Student: Which surface of the target does this nanobody cover? The target is a DUF1934 domain-containing protein from an Oscillospiraceae bacterium.

Target sequence: MMKDVIIKIKGTQGIDGEQDEIELTTDGRFGKRGDSYYMTYDESAMLGMDSVKTSIYIKPDNSVILQRTGAVESRLVVESGKRSSCYYNTAQGELIIGIFGETVKTELGLNGGKIHMCYTVDSNLKLISRNTVDITVREV

Starting nanobody: QVQLQESGGGLVQAGGSLRLSCAASGSIFLINPVTWYRQAPGKQREWVATMENPDRIKYASSVEGRFTLSRDNAKNTVYLQMNSLKPEDTAVYYCNLAQGFFNYWGQGTQVTVSS

Predicted structure:
Amino acid sequence: MMKDVIIKIKGTQGIDGEQDEIELTTDGRFGKRGDSYYMTYDESAMLGMDSVKTSIYIKPDNSVILQRTGAVESRLVVESGKRSSCYYNTAQGELIIGIFGETVKTELGLNGGKIHMCYTVDSNLKLISRNTVDITVREV
Amino acid sequence: QVQLQESGGGLVQAGGSLRLSCAASGSIFLINPVTWYRQAPGKQREWVATMENPDRIKYASSVEGRFTLSRDNAKNTVYLQMNSLKPEDTAVYYCNLAQGFFNYWGQGTQVTVSS
């Protein structure tokens, strides 16, 4: 059963000793499929057009997948206690980007809840950023 | 922190050309999606073009064949070359950098195409 929800996302990103912060509050949809939770929202609600859809999937093993489709197609996978890698061939050589899920905590039910994660991004095993993301989902 | 700055807007006659720039700070810009949007007065913001990574570029049908994205990695800058401009292209143009859960926006640059 999909429900209309308010999604709040707060995050910090540390790069080279500097911090960035984000805050997003948006309308969306939330539900459960099998043992996984998922939520969706249109980034065009902030932009005024339905050009990018964002989905967040939360698996029972506390893996979190952020996926964008439409005008932007991208995927971020945060696996609790694990490093995932992507490989790119560039003009400057092979680039390996790693995502390591340091902490993923979820408190979700049919009416929403909370997700907390801390993950790092590295390039060829050199730390680029440390990220903290908190997501709150509440029924409208 | 990652900051974006658009430049290169202005007034141009229909049929003319402009090149917009989106300059970014930060070491991981090379692989993150960079997207151009535009917003005309009284209209919703619309998607123009995306460079998802160095080898994958997509355009809205309204601009395909006229607009070209490119990248200068040494300057950490993405360019939007706009040719054969029409009055309908008049808008504020924004660039966006998508970096996982983090979205960064520039302030926008005005493009005005006169008849």

Tutor: It covers a run of beta strands rich in hydrophobic side chains, along with neighboring loops. All structures and outcomes here are computer predictions, untested by experiment. Numbering is sequential along each chain, with no antibody scheme.

From the binder's CDR3, F101 sits among target L66, M117, V133 and I135. CDR1 touches target Y88, L95 and I97, CDR2 meets the target loop from G70 to E73, and the framework rests against target L47 to M49. Each round is compared with the parent, the best design so far.

Student: What happens with F102L and Y104F in CDR3?

Tutor: The variant ranks about level with the parent, which stays. Leucine at 102 keeps target G11 and I22 but loses T12, Q13, N131 and V133. Without its hydroxyl, binder residue 104 gives up hydrogen bonds to target Q13 and D20 and leans on I22. The contacts don't explain why these losses cost so little.

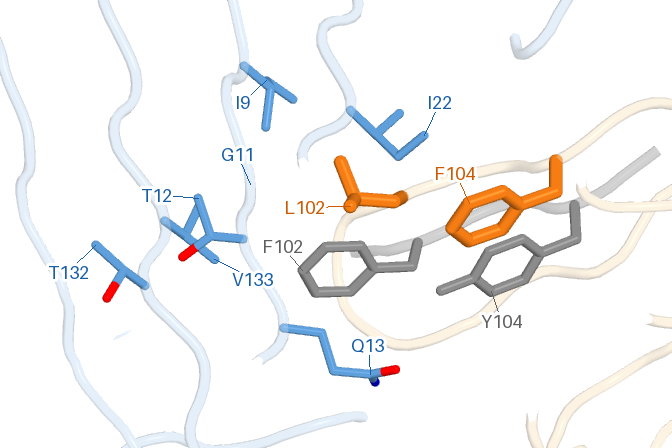
F102L and Y104F near target G11, Q13, I22 and V133, with old side chains in gray, new ones in orange and target residues in blue. The close-ups each come from a single predicted structure, whose polar contacts are dashed; only those that persist from model to model count as bonds in the text.

Student: What about P54E in CDR2?

Tutor: The ranking is essentially unchanged, so the mutation is not kept. The proline has no consistent contact, while glutamate touches target T90 with no evident benefit.

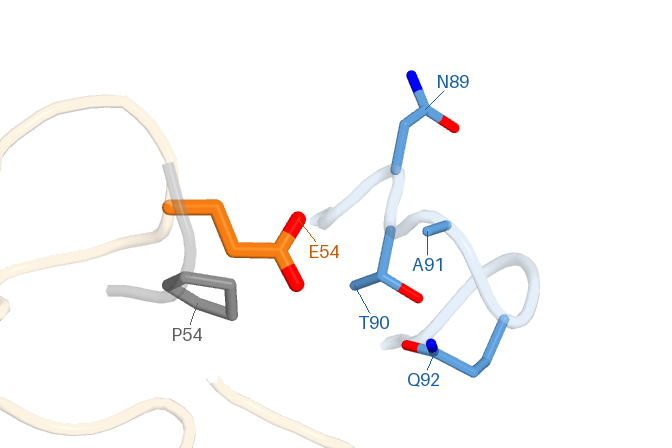
P54E beside target N89, T90, A91 and Q92.

Student: And T35Y in CDR1, E52K in CDR2 and F101L in CDR3?

Tutor: Together they underperform badly in silico. In the parent, binder T35 grazes target V72, E52 hydrogen-bonds to the backbone of target E73, and F101 fills a hydrophobic pocket. The variant cannot be placed reliably, so there are no new contacts to read, and no single mutation can be blamed.

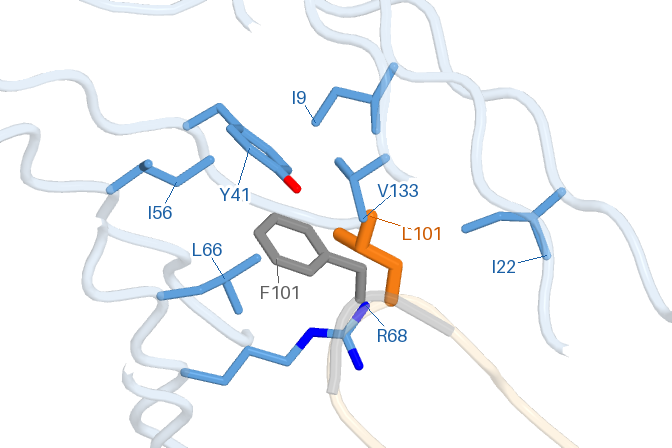
F101L with target I9, I56, L66 and V133.

Student: How does Q99H in CDR3 fare?

Tutor: It ranks higher and becomes the parent. Glutamine's hydrogen bond to target Q13 gives way to one with S129, and the histidine also lies against target V121. A ring that offers both packing and polar atoms probably suits this mixed patch, even though binder F102 loses target N131 and V133.

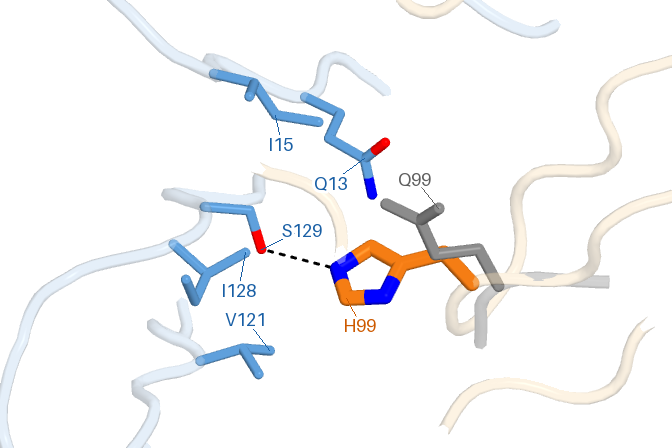
Q99H among target Q13, V121, I128 and S129.

Student: What does F101M do?

Tutor: It ranks lower, so phenylalanine stays. Methionine still reaches target I9, L66 and V133, but loses I56, M117 and I135. Since this mutation comes alone, it suggests that hydrophobicity is not enough: a flexible chain seems to fill the pocket less well than a broad, rigid ring.

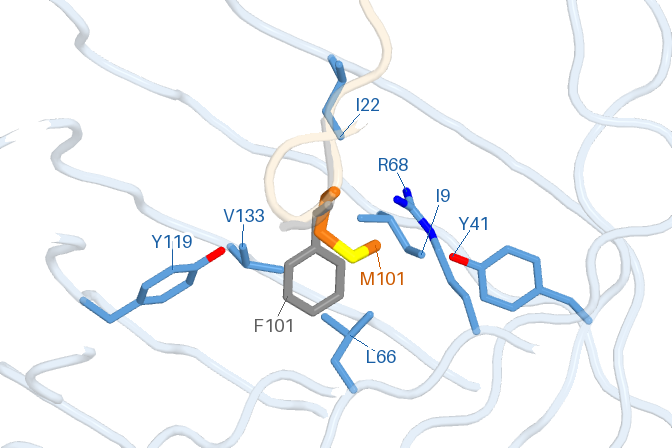
F101M near target I9, L66, Y119 and V133.

Student: Suppose CDR1 takes I28T, I31V and T35V.

Tutor: That set underperforms in silico and is dropped. T28 loses the isoleucine's faint touch on target I15 and I128, and the shorter V31 keeps target I97 but loses L95. V35 settles against target V72, while binder H99 loses target V121 and S129. Thinner hydrophobic packing may be responsible, though the shift at H99 could also matter.

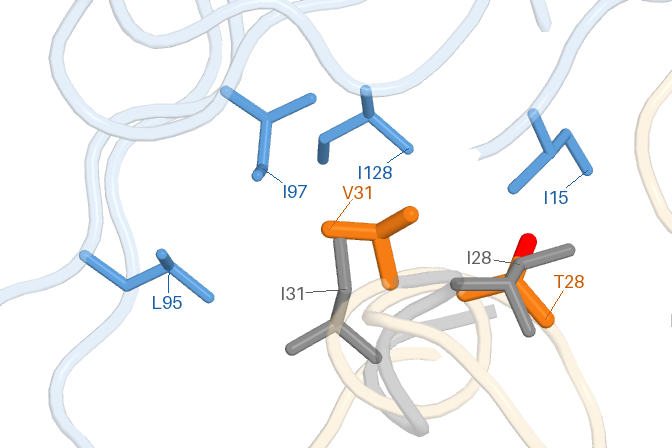
I31V and I28T alongside target I15, L95, I97 and I128.

Student: What comes of N53R in CDR2 with F101E?

Tutor: The pair ranks far lower, with no dependable placement on the target. In the parent, N53 lies against target Y88 and F101 occupies the pocket. Burying a carboxylate among nonpolar side chains is costly, which makes F101E the likelier cause, but N53R is not ruled out.

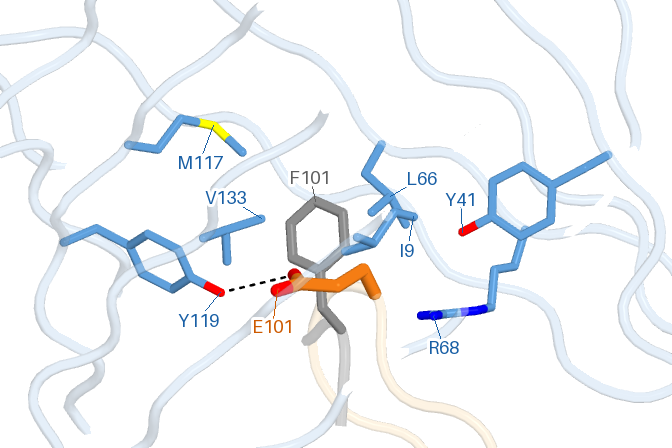
F101E with target I9, L66, R68, M117 and V133.

Student: And F101R alone?

Tutor: It underperforms heavily in silico, and the complex has no trustworthy arrangement. Here one mutation is sufficient. Arginine's charged tip would have to shed water to replace the ring among target I9, L66 and M117, and those residues presumably offer little in return.

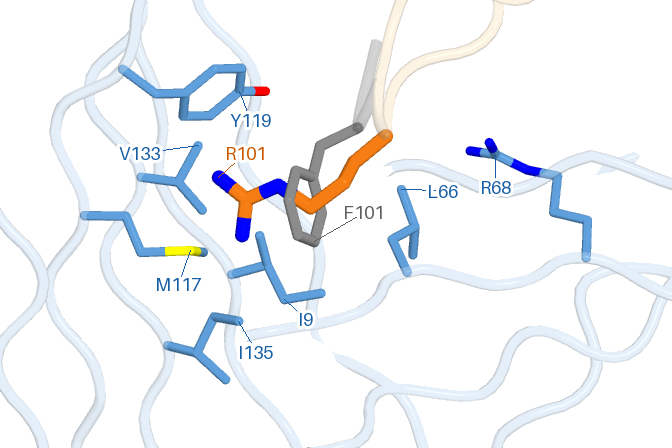
The F101R variant laid onto the parent's pose, with target I9, L66, M117, V133 and I135.

Student: What about T50K and E52K in CDR2?

Tutor: They rank lower, and the parent stands. In the parent, binder E52 sits near target E73, a like charge, and now both lysines form salt bridges with it. However, the hydrogen bonds from T50 and E52 to the backbone of target A71 and E73 disappear. K50 bonds to the backbone of target G70, while binder K58 loses both that bond and its own bridge to E73. The lysines may largely be displacing existing interactions.

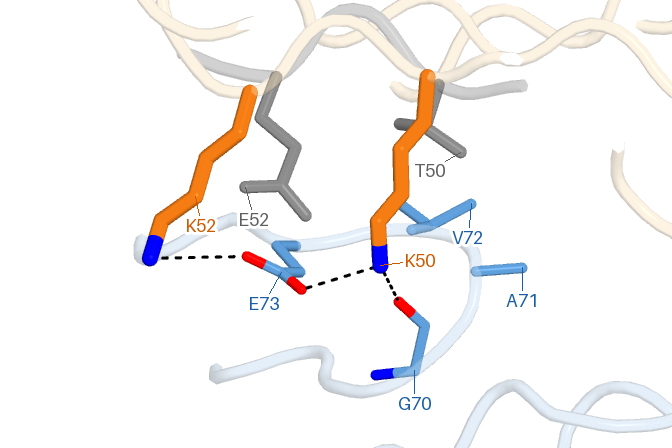
T50K and E52K beside target G70, A71, V72 and E73.

Student: How do G26L and T35F in CDR1 do alongside Y104W?

Tutor: The combination underperforms in silico and is set aside. The nanobody docks differently, with L26 on target D20 and I22, F35 on target Y88 and T90, and W104 on target I22. The original G26 and T35 hardly reach the target, but Y104 hydrogen-bonds to its Q13 and D20, and those bonds are lost. The added bulk may not fit the parent's orientation.

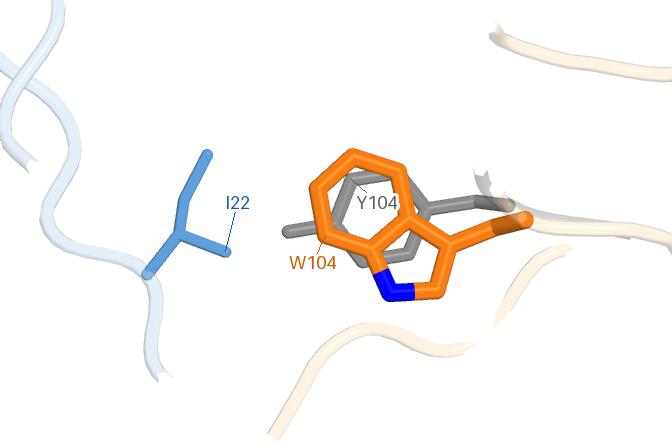
Y104W next to target I22, with the parent laid onto the variant's pose.

Student: What follows from I28F with F101L?

Tutor: A lower rank, so neither is kept. F28 turns a glancing contact with target I15 and I128 into fuller packing. L101 retains target L66 and V133 and makes a backbone hydrogen bond to R68, but loses I9, I56, M117 and I135. The gain in CDR1 apparently cannot offset an underfilled pocket.

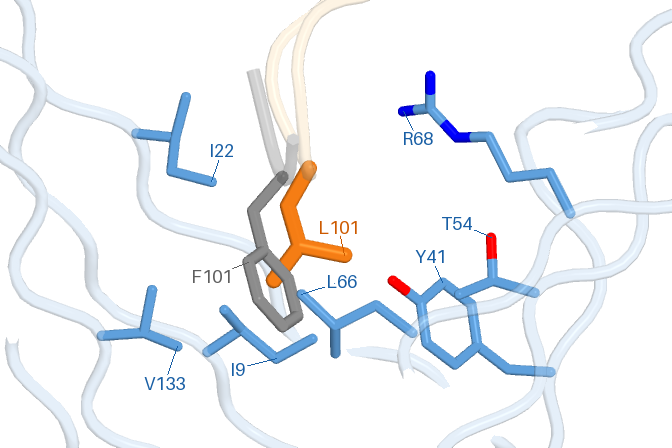
F101L near target I9, L66, R68 and V133.

Student: And P54E together with A98L and N103Y in CDR3?

Tutor: This variant outperforms the parent in silico, and all three mutations carry forward. A98 and N103 only skim the target. Now L98 rests on target R68, while Y103 hydrogen-bonds to target E43 and R68 and lies against E43 and L47. E54 trades the proline's contact with target Y88 for a light brush along N89 to A91. Since P54E alone is neutral on the starting design, the larger CDR3 side chains probably supply the gain, though their shares are unknown.

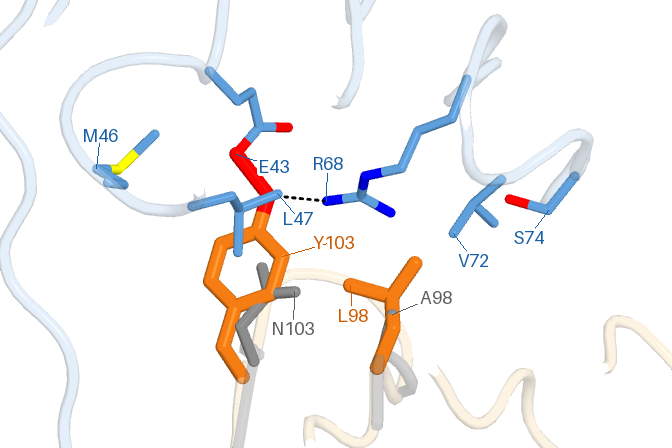
N103Y and A98L with target E43, L47, R68 and V72.

Student: What do I28L and G100H do?

Tutor: They rank higher, giving a new parent. H100 preserves glycine's backbone hydrogen bond to target R68, and its ring adds packing against target L76 and Y119 plus a hydrogen bond to Y119. L28 touches target I15 and I128 more lightly than the parent's isoleucine. Filling the space beside the glycine is the plausible benefit, although neither mutation appears alone.

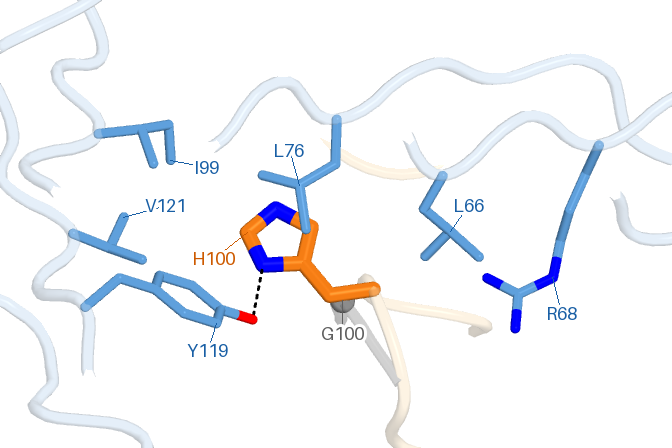
G100H among target R68, L76, I99 and Y119.

Student: How about E52K with Y104S?

Tutor: The pair ranks lower and is discarded. K52 removes the like-charge pairing with target E73, but loses the backbone hydrogen bond and scarcely reaches that residue. Serine seems too short to replace tyrosine's hydrogen bonds to target Q13 and D20, and makes no lasting contact. Either loss could matter.

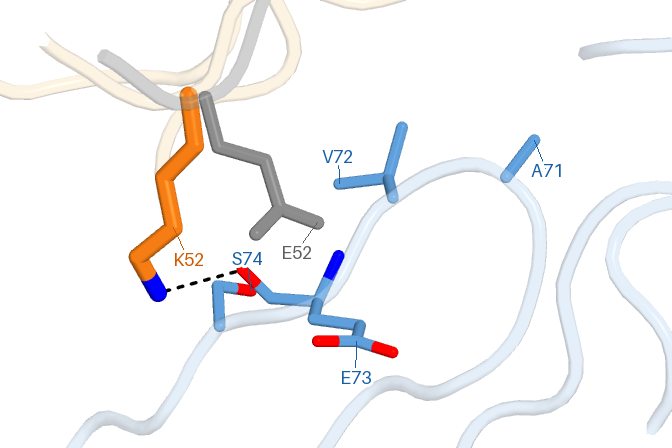
E52K beside target A71, V72, E73 and S74.

Student: What is the effect of I31V and Y103I?

Tutor: The design underperforms by a wide margin in silico, so the parent remains. The binder shifts orientation, and residue 31 moves from target I97 to I128. I103 touches target E43, V52 and R68, but lacks tyrosine's hydrogen bond to E43 and its packing with I22, M46 and L47. That hints that Y103 helps set the orientation, though I31V also belongs to an earlier losing set.

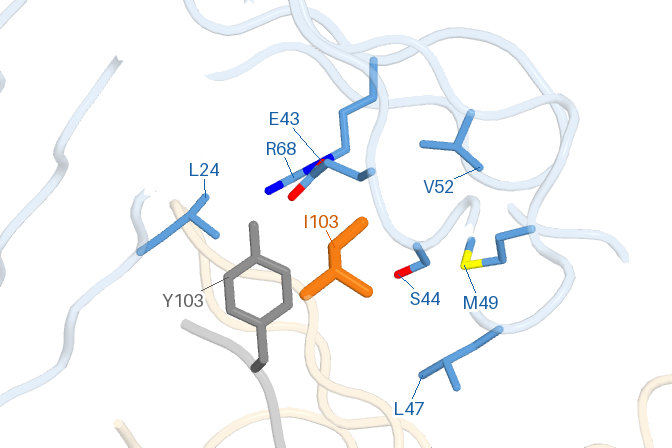
Y103I near target E43, L47, V52 and R68.

Student: And F101L with F102L?

Tutor: These rank far lower and are not kept. L101 holds target L66 and V133 but loses I9, M117 and I135, while L102 holds target Q13 and I22 but loses G11 and T12. F102L is tolerated in the first round, on another parent, so suspicion falls on F101L or on shrinking both neighbors at once.

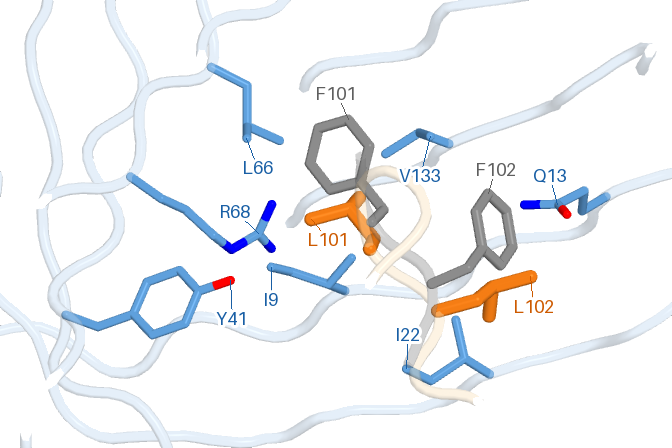
F101L and F102L with target I9, Q13, I22, L66 and V133.

Student: What happens with H100Y, F102G and Y103M?

Tutor: The variant underperforms severely in silico and sits differently on the target. Y100 contacts target L76, V78, I99 and Y119 without histidine's hydrogen bonds. G102 has no side chain to cover target G11 to Q13 and I22, and M103 leaves the target's E43 to L47 loop for V72. Losing adjacent rings and adding a flexible glycine may reshape CDR3, but the causes cannot be separated.

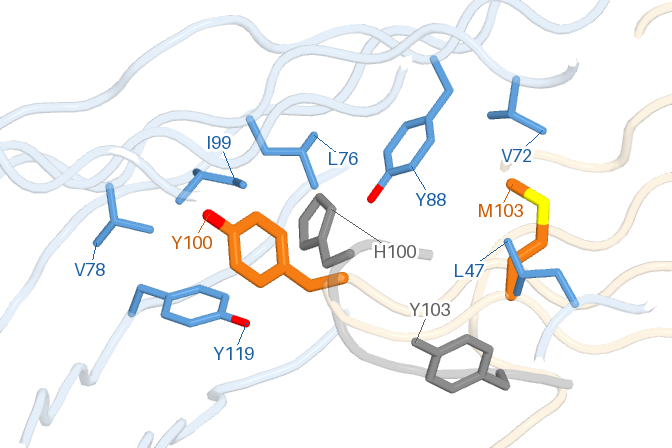
H100Y and Y103M alongside target L47, V72, L76, I99 and Y119.

Student: Which design is best overall?

Tutor: The one carrying I28L, P54E, A98L, Q99H, G100H and N103Y. It ranks far higher than the start, and its interface is predicted with confidence.

Final sequence: QVQLQESGGGLVQAGGSLRLSCAASGSLFLINPVTWYRQAPGKQREWVATMENEDRIKYASSVEGRFTLSRDNAKNTVYLQMNSLKPEDTAVYYCNLLHHFFYYWGQGTQVTVSS

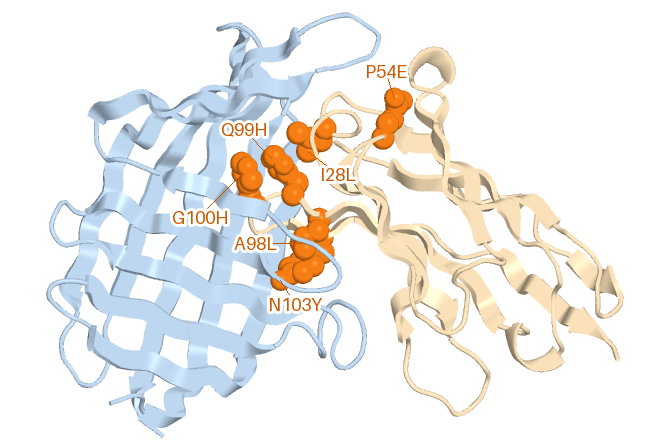
The whole final complex, with the target in pale blue, the binder in pale orange and the side chains that differ from the start as orange spheres.

Student: So what does this target want from a binder?

Tutor: The predictions favor a CDR3 built around F101, whose ring fills the pocket of target I9, L66, M117, V133 and I135. Methionine and arginine each rank lower there, as does every combination containing leucine or glutamate.

Around that anchor, they favor side chains that both pack and hydrogen-bond: histidine at 99, H100 against target Y119, Y103 against target E43, and Y104 against target D20. Of these, only H99 has its benefit isolated. Binder L98 and F102 add hydrophobic cover, although leucine at 102 with phenylalanine at 104 is tolerated.

Outside CDR3, the favored design keeps I31 on target I97, the framework against target L47, and the hydrogen bonds from T50, E52 and K58 to the backbone of the target's G70 to E73 loop. The predictions argue against putting charge in the pocket, stripping CDR3 of its rings, or trading those backbone bonds for lysines near target E73.